The site on this Fe-S-oxidoreductase is built from loops, where exposed hydrophobic side chains lie among acidic and basic ones. A binder has to cover the greasy patches without stranding a charge or a polar group away from water. The binder here is a nanobody, numbered sequentially along its chain rather than by an antibody scheme. All structures and binding effects described below are computed, not measured.

Target: MPPINFKKFKAEFEQKRQSYRSYITKLENNIPRGIDNITAETDKEVWKEIDCLSCANCCKKMTPTFTSQDIKRIASHLRVSPKAFKEKWLKQEKGETDWVNVSQPCQFLDLKTNMCTIYEVRPADCAGFPHLAKKKAVDYLHIHKQNIEYCPATLKFVELLKERVKV

Starting nanobody: DVQLVESGGGLVQPGGSLRLSCAASESFADANYVAWYRQGPGEQRELVAVIFRSGRTRYADSVKGRFTISRDNAKNMVYLLMSNLRPEDTAVYYCNRGNGDPWGQGTQVTVSS

In the starting model, the nanobody's CDR1 lies against target H77, R79, M115 and T117, CDR2 covers L53, M115, Y119 and E120, and CDR3 meets D110, K112 and T113. Framework residues also touch the target. Each mutant is made from, and compared with, the best design so far, called the incumbent.

## Mutant 1: D101T

D101T, in CDR3, is predicted to boost binding. Both aspartate and threonine only graze target K112, so removing the negative charge costs no salt bridge. Elsewhere, binder F52 gains packing on target M115 and binder R53 adds a hydrogen bond to target H77, while binder N32 stops packing on target T117. The benefit may be indirect, since the local contacts do not explain it. This mutant becomes the incumbent.

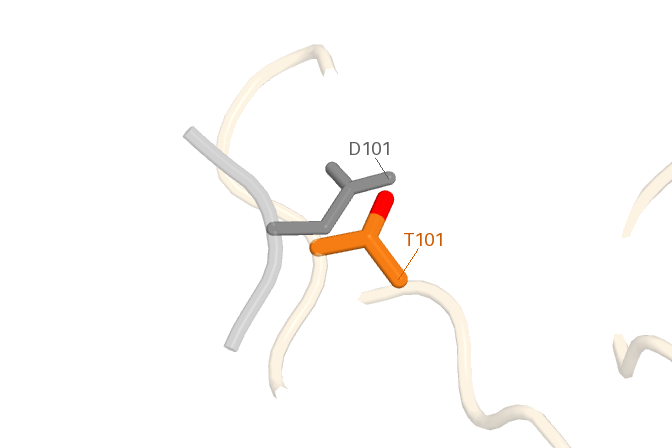
D101T, with the old side chain gray and the new one orange; target residues, blue in these close-ups, are too distant to appear here. Only one of the repeated predictions is pictured each time, with dashes for its possible hydrogen bonds; only those that persist from model to model count as bonds in the text.

## Mutant 2: R53T+S54R

The CDR2 pair R53T+S54R is expected to hurt binding badly. In the incumbent, R53 hydrogen-bonds to target H77, despite lying near the like-charged target R79, and S54 hydrogen-bonds to target E120. The mutant cannot be placed reliably on the target. Threonine may be too short to reach H77, or arginine too bulky for the serine's place, but the two effects cannot be separated.

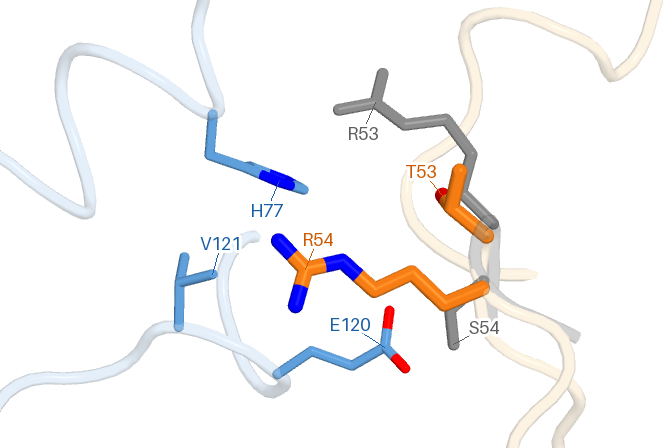
R53T+S54R, with target H77, E120 and V121.

## Mutant 3: Y33P

With Y33P in CDR1, predicted affinity is far lower. The tyrosine does two jobs, hydrogen-bonding to target T113 and packing on target M115. Proline has neither the hydroxyl nor the reach, and it restricts the backbone, which probably explains why no convincing complex emerges.

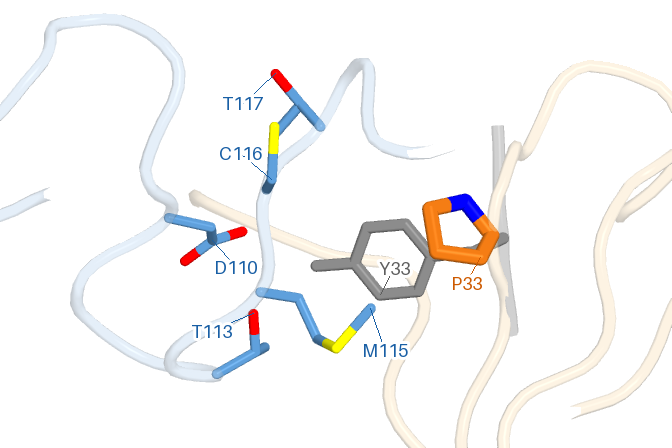
Y33P laid onto the incumbent's pose, with target D110, T113, M115, C116 and T117.

## Mutant 4: F52L+N96D

F52L+N96D is predicted to diminish binding sharply. F52, in CDR2, lies against target M115, Y119 and E120, and N96, in CDR3, rests on target T113. The mutant has no dependable binding pose. Leucine gives up a broad aromatic face and aspartate brings charge into a packed spot; either could be responsible.

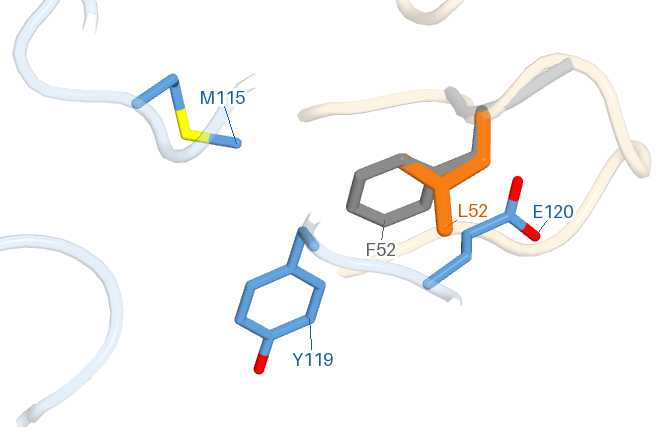
The F52L change laid onto the incumbent's pose, with target M115, Y119 and E120.

## Mutant 5: F52Y+R56Y

F52Y+R56Y, both in CDR2, is expected to enhance affinity. Y52 keeps the phenylalanine's packing on target M115, Y119 and E120 while adding a hydroxyl. R56 only brushed target E120, and Y56 lightly touches both that residue and Y119.

Around them, binder V50, R58 and D61 gain packing on target M115, Y119 and D51, respectively, while binder R53 and G100 each lose a hydrogen bond. A better fit around target Y119 is a plausible reason, though this comparison cannot divide the credit. Both tyrosines join the incumbent.

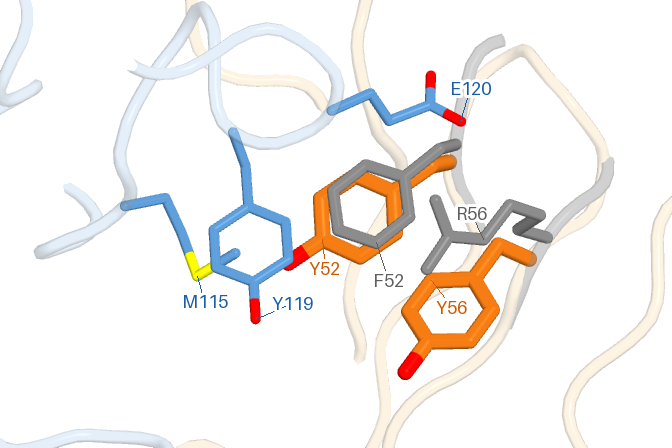
F52Y+R56Y, with target M115, Y119 and E120.

## Mutant 6: N32P

Predicted affinity is higher with N32P, in CDR1. The asparagine hydrogen-bonded to target H77 and the backbone of T117; proline gives up both bonds and packs on T117 instead. Binder Y33 now packs on target T113, and binder Y56 on target Y119. In CDR3, a backbone hydrogen bond from N99 to target D110 gives way to one from G100 to target K112.

Proline may steady the loop in a useful shape. Exposed hydrogen bonds are often worth little, because water offers much the same. N32P is carried forward.

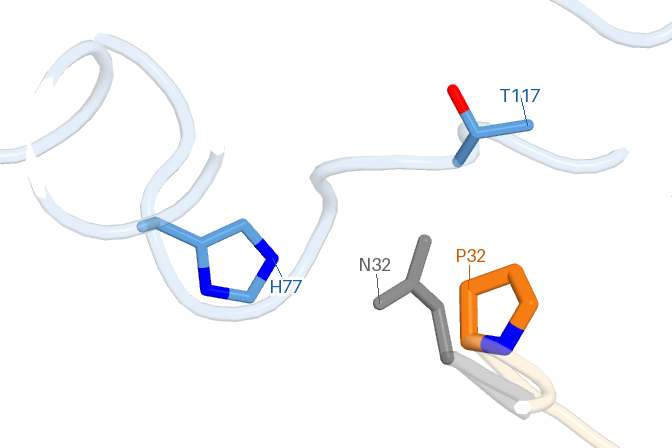
N32P, with target H77 and T117.

## Mutant 7: Y52F+Y56K

Y52F+Y56K is expected to reduce affinity greatly. F52 touches the same target residues as the tyrosine, but K56 makes no lasting contact where Y56 packed on target Y119. Binder Y33, V50 and R58 also lose packing, on target T117, M115 and Y119, respectively. The hydrophobic contact seems to loosen, although this pair alone cannot show which change is to blame.

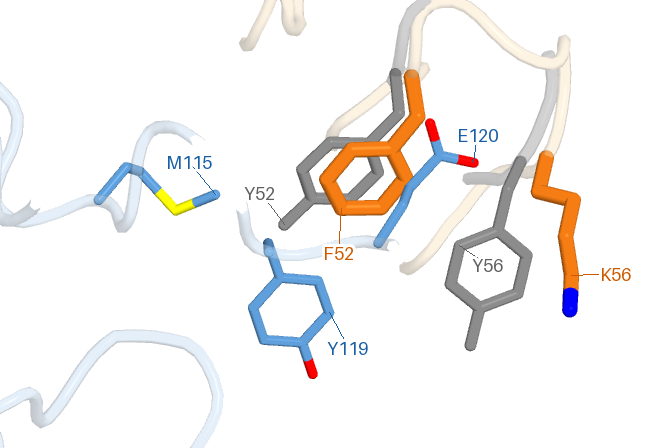
Y52F+Y56K, with target M115, Y119 and E120.

## Mutant 8: G98P

G98P, in CDR3, is expected to hurt binding. The glycine skims target D110 and T113, and the proline skims D110 and T117. Binder N99 regains its backbone hydrogen bond to target D110, but binder Y33 loses a hydrogen bond to that same aspartate. The loop may need a backbone shape that glycine adopts more easily.

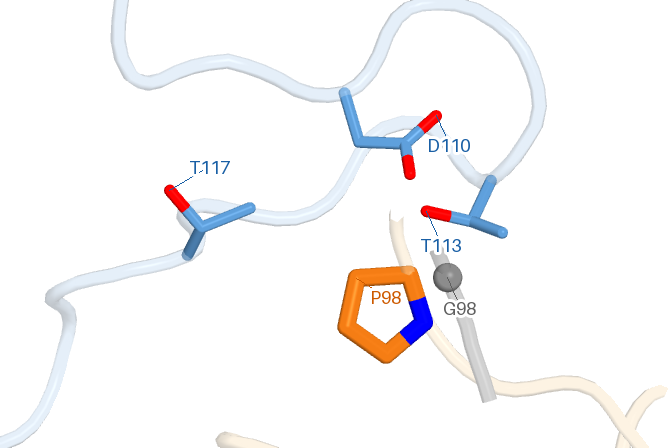
G98P, with target D110, T113 and T117.

## Mutant 9: P102I

P102I, at the end of CDR3, is predicted to diminish binding severely. The proline has only a glancing contact with target K112, yet the isoleucine mutant finds no reliable pose. So slight a contact cannot explain the loss; proline may instead help hold the loop's shape.

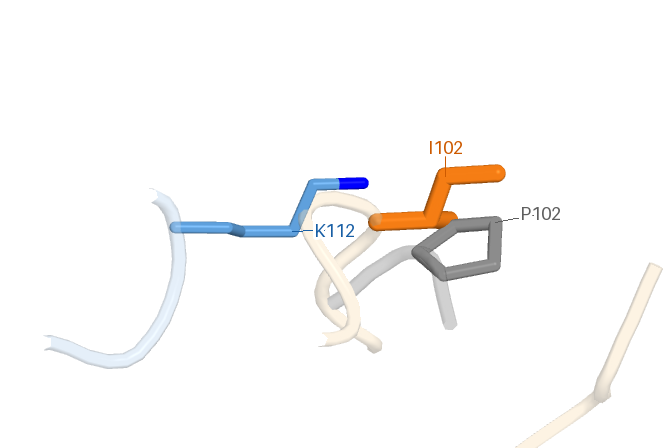
P102I laid onto the incumbent's pose, with target K112.

## Mutant 10: R58V

For R58V, in CDR2, predicted affinity is much lower. Arginine packs on target L53 and Y119 and hydrogen-bonds to Y119. Valine keeps the packing but cannot make the bond. Binder Y33 and Y52 also lose packing on target T113 and M115, respectively, and binder S54 loses its backbone hydrogen bond to target E120. Arginine probably suits this spot because it combines a long nonpolar stem with a polar tip.

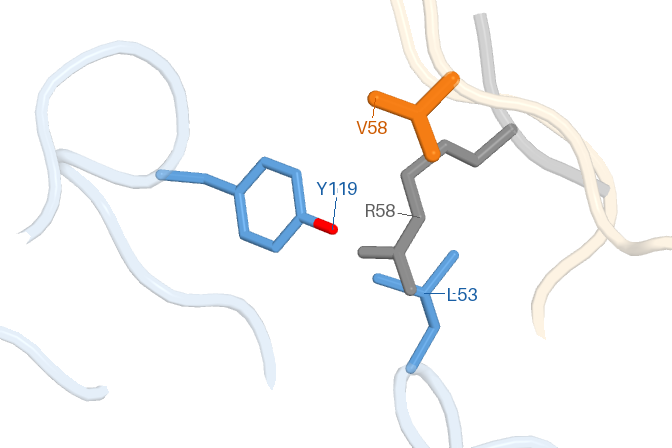
R58V, with target L53 and Y119.

## Mutant 11: Y52F

On its own, Y52F is expected to reduce affinity steeply. The ring still lies on target M115, Y119 and E120, but binder R58 stops packing on target Y119, and binder D61 loses a backbone hydrogen bond to target D51.

This isolates the hydroxyl as important in the incumbent, and shows that mutant 7's loss need not have come from its lysine. No hydrogen bond from that hydroxyl to the target is evident, so it may act by positioning its neighbors.

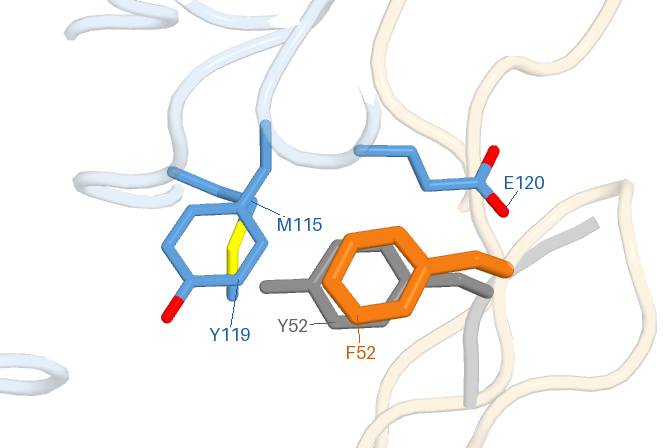
Y52F, with target M115, Y119 and E120.

## Mutant 12: N99K

N99K, in CDR3, is expected to hurt binding considerably. The asparagine lies at the edge of contact with target D110, where a lysine might seem able to form a salt bridge. However, the mutant yields no trustworthy complex. A nearby opposite charge is not enough, perhaps because this turn has little room for a longer side chain.

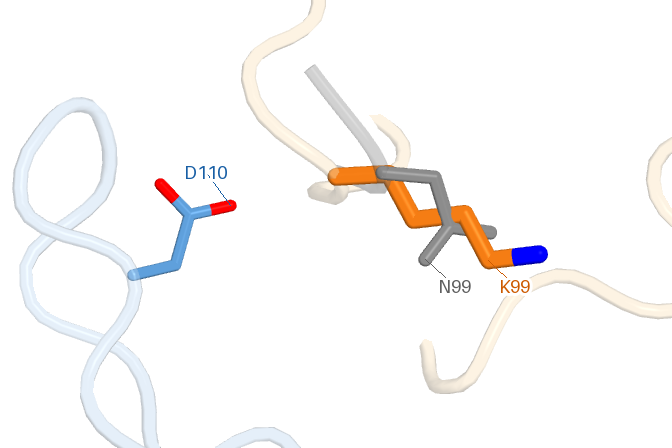
N99K, with target D110.

## Mutant 13: G98N

Predicted affinity is far lower with G98N. Asparagine keeps the faint contact with target D110 but not the one with T113. Despite gains at binder L47 and N99, the framework loses ground: Y37 gives up its hydrogen bond and packing with target T113, and E46 leaves target P3. Together with G98P, this suggests that a side chain here disturbs how the nanobody sits.

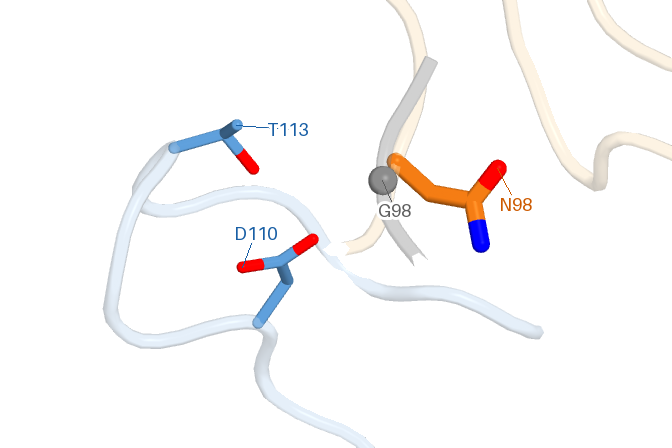
G98N, with target D110 and T113.

## Mutant 14: Y56M+G100Y

Y56M+G100Y is predicted to diminish binding heavily. It replaces the CDR2 ring that packs on target Y119 and the CDR3 glycine whose backbone hydrogen-bonds to target K112. No credible pose results. Lost aromatic packing and a crowded turn are both possible causes.

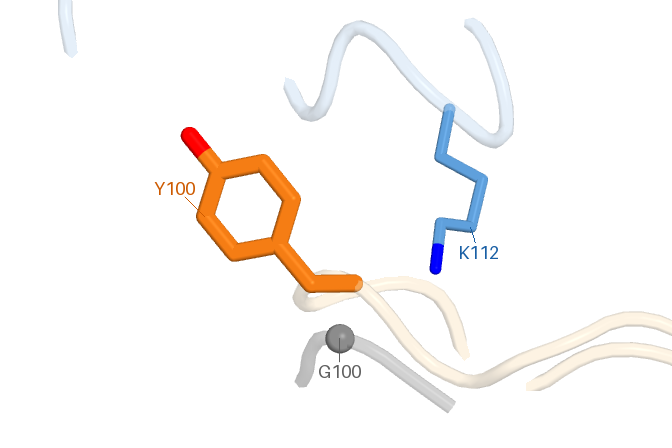
The G100Y change laid onto the incumbent's pose, with target K112.

## Mutant 15: Y52H

Y52H is expected to reduce affinity markedly. Tyrosine spans target M115, Y119 and E120, whereas the histidine mutant cannot be positioned with confidence. Histidine is smaller and more polar, and phenylalanine lacks the hydroxyl, so this position appears to favor a full six-membered ring together with a polar tip.

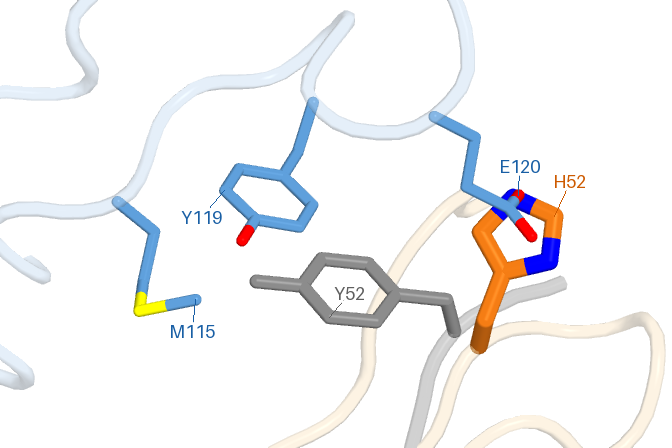
Y52H laid onto the incumbent's pose, with target M115, Y119 and E120.

## Mutant 16: A29L+N99Y

With A29L+N99Y, predicted affinity is much lower. A29, in CDR1, has no persistent target contact, and N99 only grazes target D110. The mutant's placement is too uncertain to read new contacts. Crowding at position 99 would agree with N99K, but the leucine may also contribute.

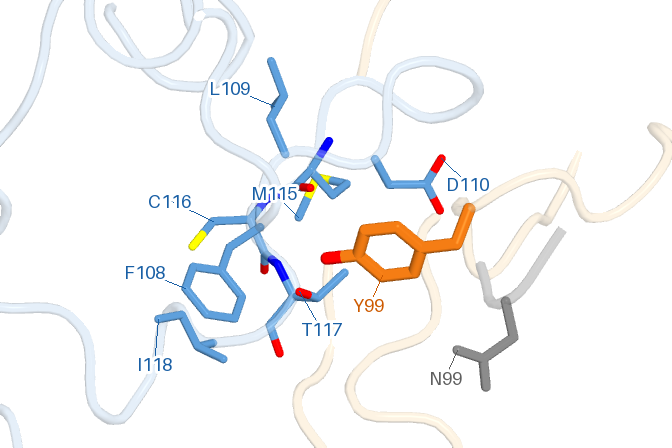
The N99Y change laid onto the incumbent's pose, with target F108, L109, D110, M115, C116, T117 and I118.

## What this target asks of a binder

The best design is mutant 6, carrying N32P+F52Y+R56Y+D101T. Its predicted affinity is far higher than that of the starting nanobody, though the modelled interface is only moderately certain.

Final nanobody: DVQLVESGGGLVQPGGSLRLSCAASESFADAPYVAWYRQGPGEQRELVAVIYRSGYTRYADSVKGRFTISRDNAKNMVYLLMSNLRPEDTAVYYCNRGNGTPWGQGTQVTVSS

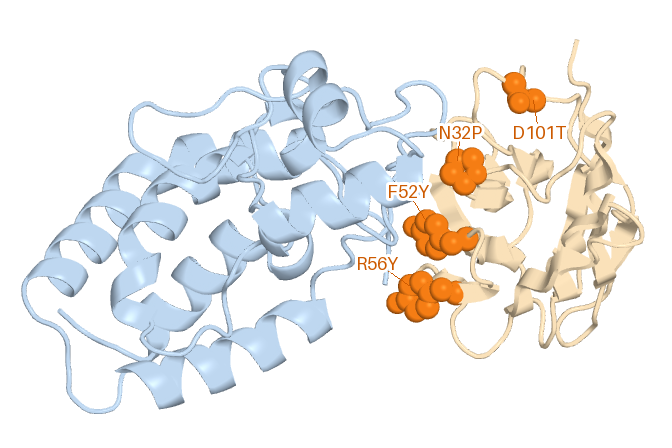
The final complex, with the target pale blue, the binder pale orange and the side chains that differ from the start as orange spheres.

The predictions favor covering target M115 and Y119 with side chains that combine packing surface and a polar tip. On the binder, that means tyrosine at 52, arginine at 58, and tyrosine at 33, which also hydrogen-bonds to target D110 and T113. Binder Y56 adds packing on target Y119, though it was never tested alone. Proline suits binder position 32, against target T117, and threonine is preferred to aspartate at 101.

Binder S54 hydrogen-bonds to target E120, while binder Y37, L47 and V50 rest on target T113, L53 and M115; their individual worth is untested. In CDR3, the predictions favor keeping G98, N99 and P102 despite their sparse contacts, and probably G100, whose backbone meets target K112. They argue against adding bulk to that turn, putting proline at 33 or 98, and trimming the side chains at 52 and 58.